A glycine sits among valine and leucine side chains in the middle of this site, on a helix with charged residues toward either end. The target is an Actinokineospora protein containing a signal transduction histidine kinase subgroup 3 dimerisation and phosphoacceptor domain.

Target sequence: MNPITRWWRRVRTVRLRPVDPTTCALRRGLERDLNDGPAQRVAALSVELGLLSVDLPDNPVLTGRIDELQGSLAAVLDELREIGGALYPPVLSSDGFEPALHAVAERHGVALAVHSDPVDRATAAAACLAVADHLRSVPRDTHVDVRVRRGLGSVWVDVTEERACG

Starting minibinder, 82 residues: MAEEKAEKFLEIFKDNEEIQERISEFIEALRKSKLSEKDKEKLVKIFENAADHGEYLLERGKDEQMEGILNYSLDLIIKRLR

Modelled complex:
Amino acid sequence: MNPITRWWRRVRTVRLRPVDPTTCALRRGLERDLNDGPAQRVAALSVELGLLSVDLPDNPVLTGRIDELQGSLAAVLDELREIGGALYPPVLSSDGFEPALHAVAERHGVALAVHSDPVDRATAAAACLAVADHLRSVPRDTHVDVRVRRGLGSVWVDVTEERACG
Amino acid sequence: MAEEKAEKFLEIFKDNEEIQERISEFIEALRKSKLSEKDKEKLVKIFENAADHGEYLLERGKDEQMEGILNYSLDLIIKRLR
């Protein structure tokens, strides 16, 4: 890159710490609580409402009202799932750190490259949460390079963001 | 046929023997029921919604919660089919 074009490109590096173990456990537990409590209740209500609709006589007004309620329950379930995913991304539990970050980046419209030193699974998850939290503040169409670094008994994440100025 | 549409749920929960038996019971109840095909399809759709949530729970290793909502739903639906 020549000096002239470098003038109007912005490159920023932010250093993140992995989310501490207590906070990771809390967030995972809160995601679990959402799924075990309110999401279960909403799913049960949807079933009960559906059964009520089978027992009612064919009435377009009642059918329409029931369909609206089903739509509202579905919306609430989607909202609970979105909140849960923000607390602890579901792909992180099933597929691990890098797929989880790519999923988050794709949803936010961010181009992502990931490079990681070898770290254990718990540390990778904690780093993933920190990066996922940070990506929410990154503008769309930003190029982001995530580097998980291992040093003297510690781990951190270098996030390099590149945007065109203007 | 409604019972044919319900067969997909056997694959989704293939690794849970209890739920496999309950889904098989559901499929048989659909086949035997005198309800209209329209009403049978509504019941399959109702179970599909519960199954979507059950699959979400399965992906998170929450087998007990998944079994809870599926059994609850199937108890109500099968009772209505009979």

Every structure and every verdict on binding here comes from prediction, not measurement.

## Positions 62, 65 and 76

In the binder, loop residue Lys62 pairs with target Asp36 but lies near the like-charged Arg32. On helix 4, Gln65 hydrogen-bonds to target Asp36 and Leu76 touches Leu51. Is K62Y+Q65K+L76K favourable?

Yes, it is predicted to be, and it becomes the working design. Tyr62 hydrogen-bonds to target Glu31 and rests against Arg32 and Asn35, Lys65 stays against Asp36, and Lys76 pairs with Glu48 while keeping Leu51. Less repulsion and a new salt bridge may both help, though no change is isolated.

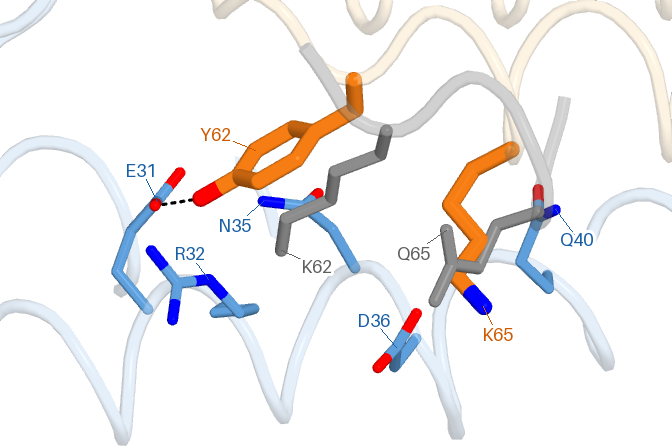
K62Y+Q65K, with old side chains gray, new ones orange, and target Glu31, Arg32, Asn35, Asp36 and Gln40 blue. Here and below, any dashes link polar atoms that lie close in one sampled model; a bond that most other predictions lack is treated as absent in the text.

## Position 56

Tyr56, on binder helix 3, leans on target Arg81. Does Y56T make a better binder?

No, a poorer one is predicted. Thr56 touches and hydrogen-bonds to Arg81, but binder His53 loses its own bond to that arginine, perhaps a bad trade.

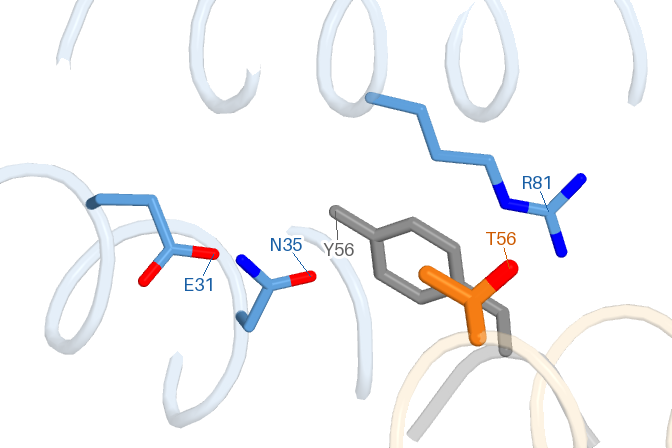
Y56T beside target Glu31, Asn35 and Arg81.

## Positions 52, 53 and 56

Binder His53 touches target Ala39, Ala43 and Leu77 and hydrogen-bonds to Gln40 and Arg81, which binder Tyr56 contacts and Asp52 grazes. Is D52N+H53N+Y56E worth synthesizing for tighter binding?

No, it is expected to bind worse. Glu56 forms a salt bridge with Arg81, but Asn52 has no lasting contact and Asn53 keeps only the Arg81 bond. Losing the histidine's packing may outweigh the new charge pair.

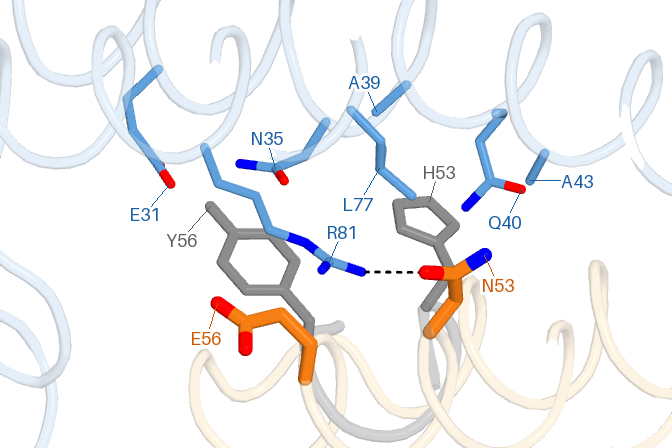
H53N+Y56E near target Ala39, Gln40, Ala43, Leu77 and Arg81.

## Position 80

Arg80, on binder helix 4, pairs with target Asp55. Could R80K tighten the hold?

No, the modelled hold stays similar, and Arg80 remains. Lysine makes the same salt bridge, so either positive side chain seems to serve.

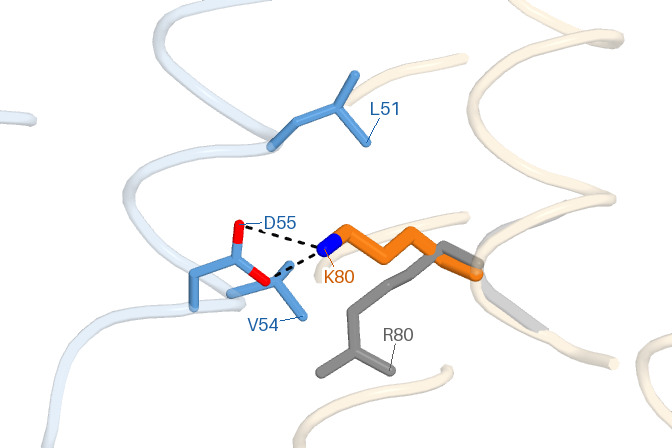
R80K beside target Leu51, Val54 and Asp55.

## Positions 60, 69 and 76

Binder Arg60 pairs with target Glu31, touches Pro90 and hydrogen-bonds to the Tyr88 backbone. Binder Ile69 covers target Ala43 and Ala44, while Lys76 pairs with Glu48. Does R60G+I69L+K76L reduce binding?

Yes, predicted binding falls. Both salt bridges vanish, Leu69 reaches only Ala43, and binder His53 loses its Gln40 bond. Any of these losses could contribute.

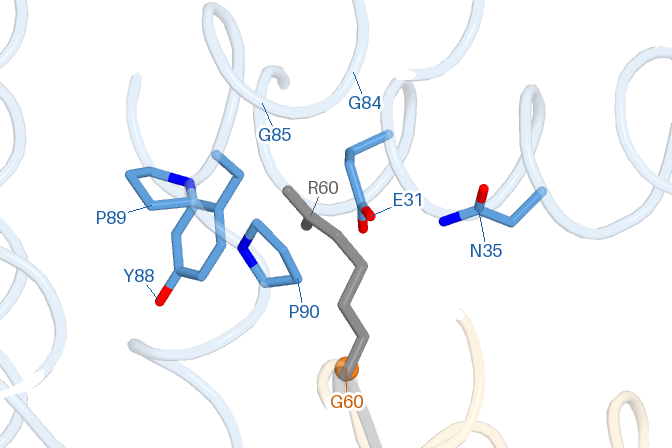
R60G near target Glu31, Tyr88 and Pro90.

## Position 35

Leu35, in a binder loop, has no lasting target contact. True or false: L35R and the working design bind about equally?

False: L35R is predicted to bind better and joins the working design. Arg35 only grazes target Val54, and binder Arg80 gains contact with Leu51. These small shifts do not clearly explain the gain.

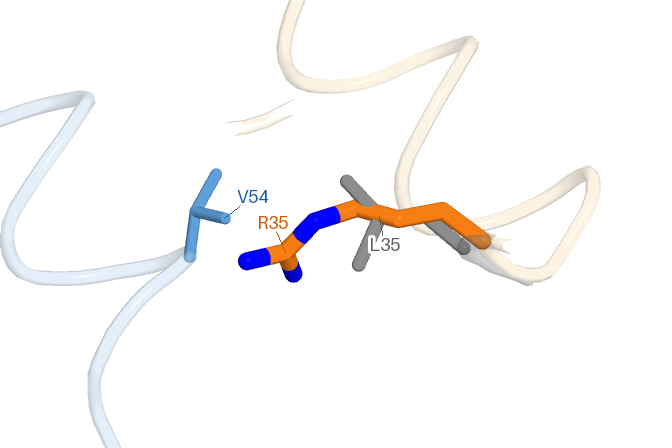
L35R beside target Val54.

## Position 50

Ala50, on binder helix 3, just brushes target Val47. Is A50R a favourable change?

No, it is computed to be unfavourable. Arg50 presses against target Ala43 and Val47, but binder Asp52 loses a salt bridge to Arg81, His53 leaves Ala39, and Ile69 leaves Ala44. The long side chain probably crowds its neighbours.

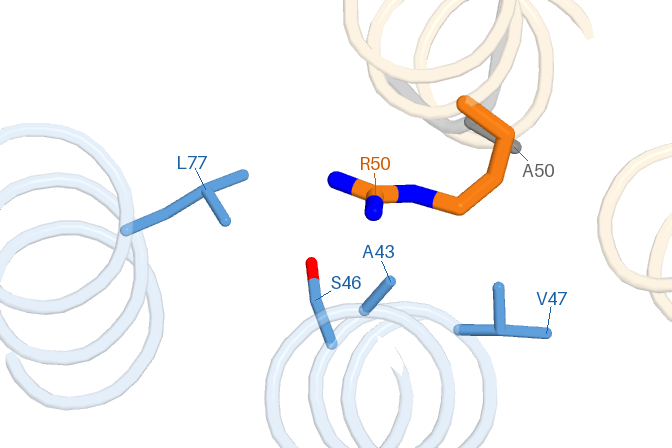
A50R among target Ala43, Ser46, Val47 and Leu77.

## Position 82

Arg82 ends the binder without a stable target contact. Is the R82Q version the better binder?

No, the two are predicted to be on par, and Arg82 stays. Gln82 finds no partner either, which likely explains the tie.

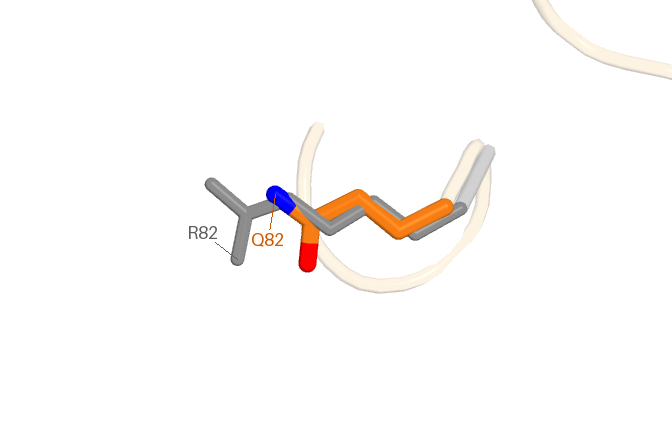
R82Q, with no target residue close enough to draw.

## Positions 43, 46 and 53

On binder helix 3, Leu43 touches target Val54, Ile46 covers Val47, Gly50 and Leu51, and His53 bonds to Gln40 and Arg81. Is L43K+I46L+H53F worth making?

No, its expected binding is far worse. Lys43 only skims Val54, Leu46 loses Val47, and Phe53 keeps the packing but neither hydrogen bond. A ring without polar atoms may suit this spot poorly, though the blame cannot be divided.

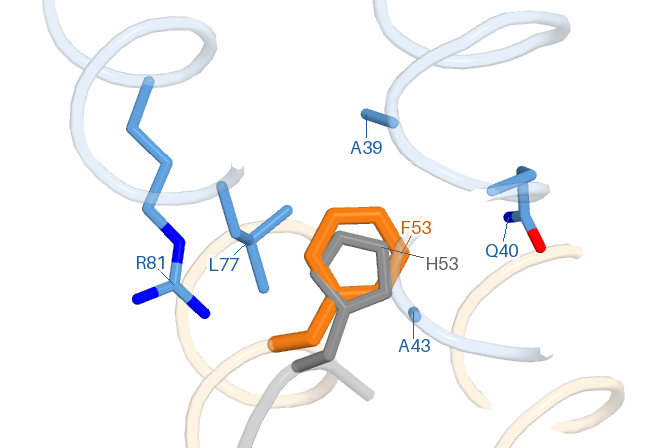
H53F among target Ala39, Gln40, Ala43, Leu77 and Arg81.

## Positions 1, 55 and 65

Binder Met1 and Glu55 lack regular target partners, while Lys65 now forms a salt bridge with target Asp36. Could M1S+E55Q+K65A give a tighter hold?

No, the predicted hold is similar, and the working design stands. Ser1 and Gln55 remain uninvolved. Ala65 gives up Asp36 but keeps a backbone hydrogen bond with target Gln40, suggesting that this salt bridge is dispensable.

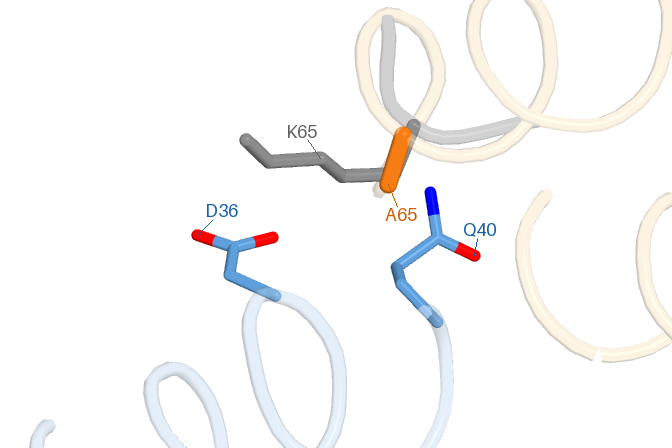
K65A beside target Asp36 and Gln40.

## Positions 46, 60 and 69

Binder Ile46 and Ile69 cover nonpolar target surface, and Arg60 links target Glu31 with Tyr88. Does I46D+R60K+I69L weaken binding?

Yes, the predicted loss is large. Asp46 hydrogen-bonds to target Gln70 but abandons Val47 and Leu51. Lys60 keeps the Glu31 salt bridge without the Tyr88 bond, and Leu69 again misses Ala44. Placing a charge against a hydrophobic patch is one plausible cost.

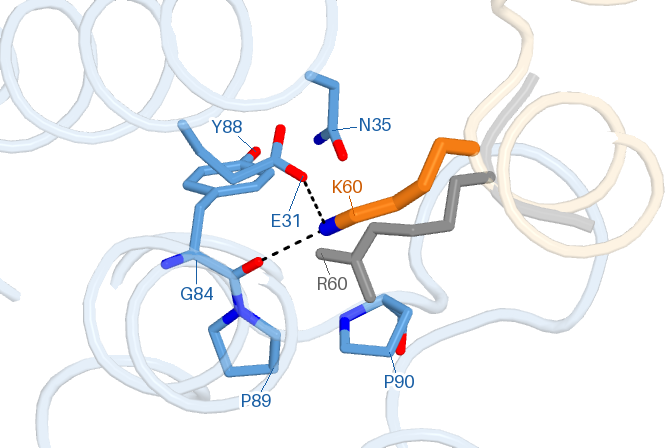
R60K near target Glu31, Tyr88 and Pro90.

## Positions 35, 56 and 60

Binder Arg35 grazes target Val54, Tyr56 rests on Arg81, and Arg60 pairs with Glu31. True or false: R35H+Y56F+R60D binds about as well as the working design?

False: it is modelled as far worse. His35 and Phe56 make no lasting contact, and Asp60 retains only target Pro90. An acid near Glu31 may turn attraction into repulsion, although the other changes could matter too.

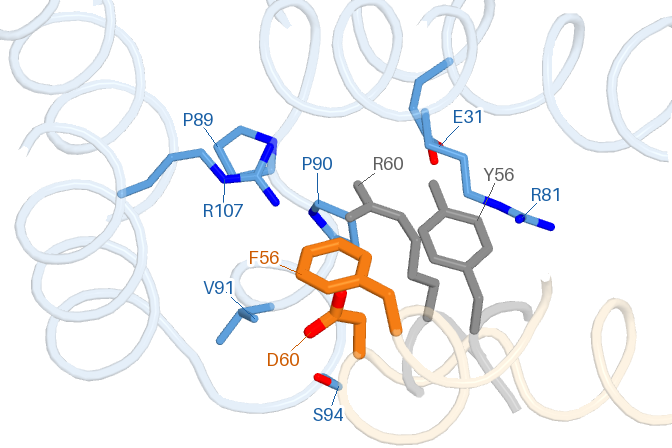
Y56F+R60D near target Glu31, Arg81 and Pro90.

## Positions 46, 65 and 80

Binder Ile46 sits over target Gly50, Lys65 pairs with Asp36, and Arg80 pairs with Asp55. Is I46L+K65R+R80Q favourable?

No, the prediction is unfavourable. Leu46 keeps isoleucine's partners this time. Arg65 still pairs with Asp36 but approaches the positive target Arg32, and Gln80 offers Asp55 a hydrogen bond in place of a salt bridge. The cost may therefore be electrostatic.

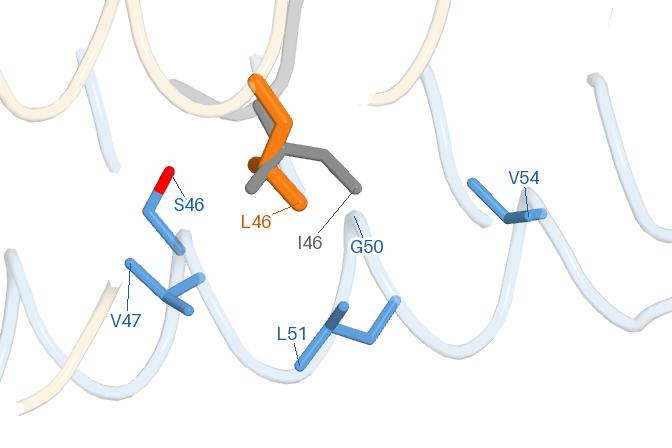
I46L beside target Val47, Gly50 and Leu51.

## Positions 42, 46 and 80

Binder Lys42 lies against target Val54, near the patch under Ile46, while Arg80 meets Leu51 and Asp55. Does K42Q+I46A+R80K make a better binder?

No, it is computed to be poorer. Gln42 bonds to target Asp67 and Lys80 keeps its salt bridge, but Ala46 scarcely reaches the patch and binder His53 loses both hydrogen bonds. Since R80K alone is neutral in an earlier design, suspicion falls on the other two changes.

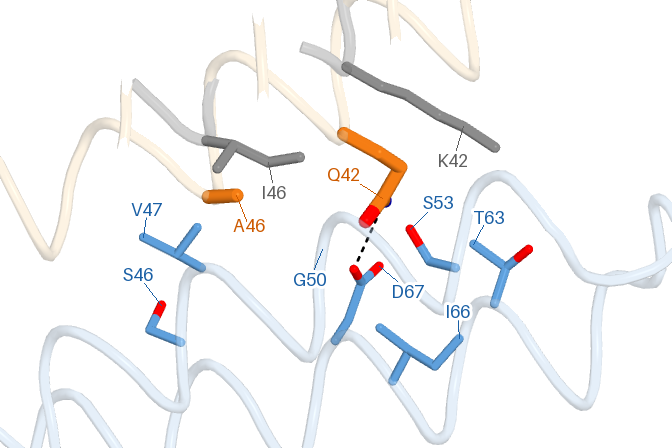
K42Q+I46A near target Val47, Gly50, Ser53 and Asp67.

## Positions 17, 72 and 73

Glu17, on binder helix 2, has no regular target contact. On helix 4, Tyr72 lies along target Ala44, Val47 and Glu48, hydrogen-bonding to the glutamate, and Ser73 touches Val47. Is E17P+Y72F+S73A worth synthesizing for tighter binding?

Probably not: predicted binding is about the same, and the changes are left behind. Pro17 stays uninvolved, while Phe72 and Ala73 preserve the packing, so the hydroxyl groups appear unnecessary.

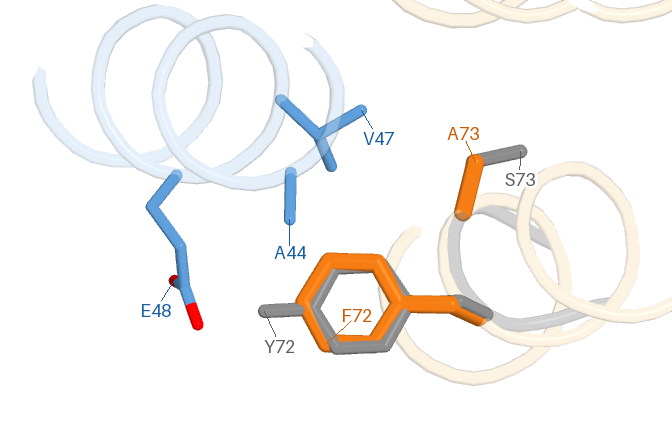
Y72F+S73A beside target Ala44, Val47 and Glu48.

## What the target wants

The best design carries L35R+K62Y+Q65K+L76K. It is predicted to bind far better than the start, with a confidently modelled interface.

Its sequence: MAEEKAEKFLEIFKDNEEIQERISEFIEALRKSKRSEKDKEKLVKIFENAADHGEYLLERGYDEKMEGILNYSLDKIIKRLR

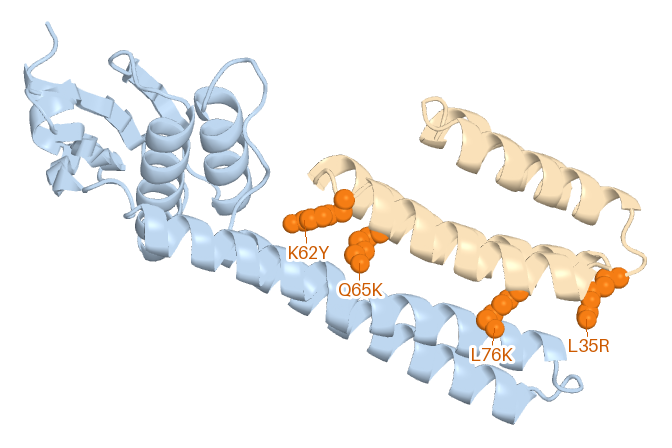
The final complex, with the target pale blue, the binder pale orange, and side chains that differ from the start as orange spheres.

The predictions favour a nonpolar centre built from binder helices 3 and 4. Isoleucines at 46 and 69 and an aromatic ring at 72 cover the target from Ala43 to Leu51, with a small residue at binder position 50. Binder His53 combines packing with bonds to target Gln40 and Arg81, and Tyr56 rests on that same arginine.

Around this centre, they favour positive binder residues facing target acids: Arg60 for Glu31, Lys76 for Glu48, and arginine or lysine at 80 for Asp55. The favoured binder loops carry Tyr62 and, for unclear reasons, Arg35. The predictions discourage arginine at 50 and threonine at 56. Less certainly, because these changes come in groups, they also discourage shrinking or charging position 46, replacing His53, and giving up Arg60.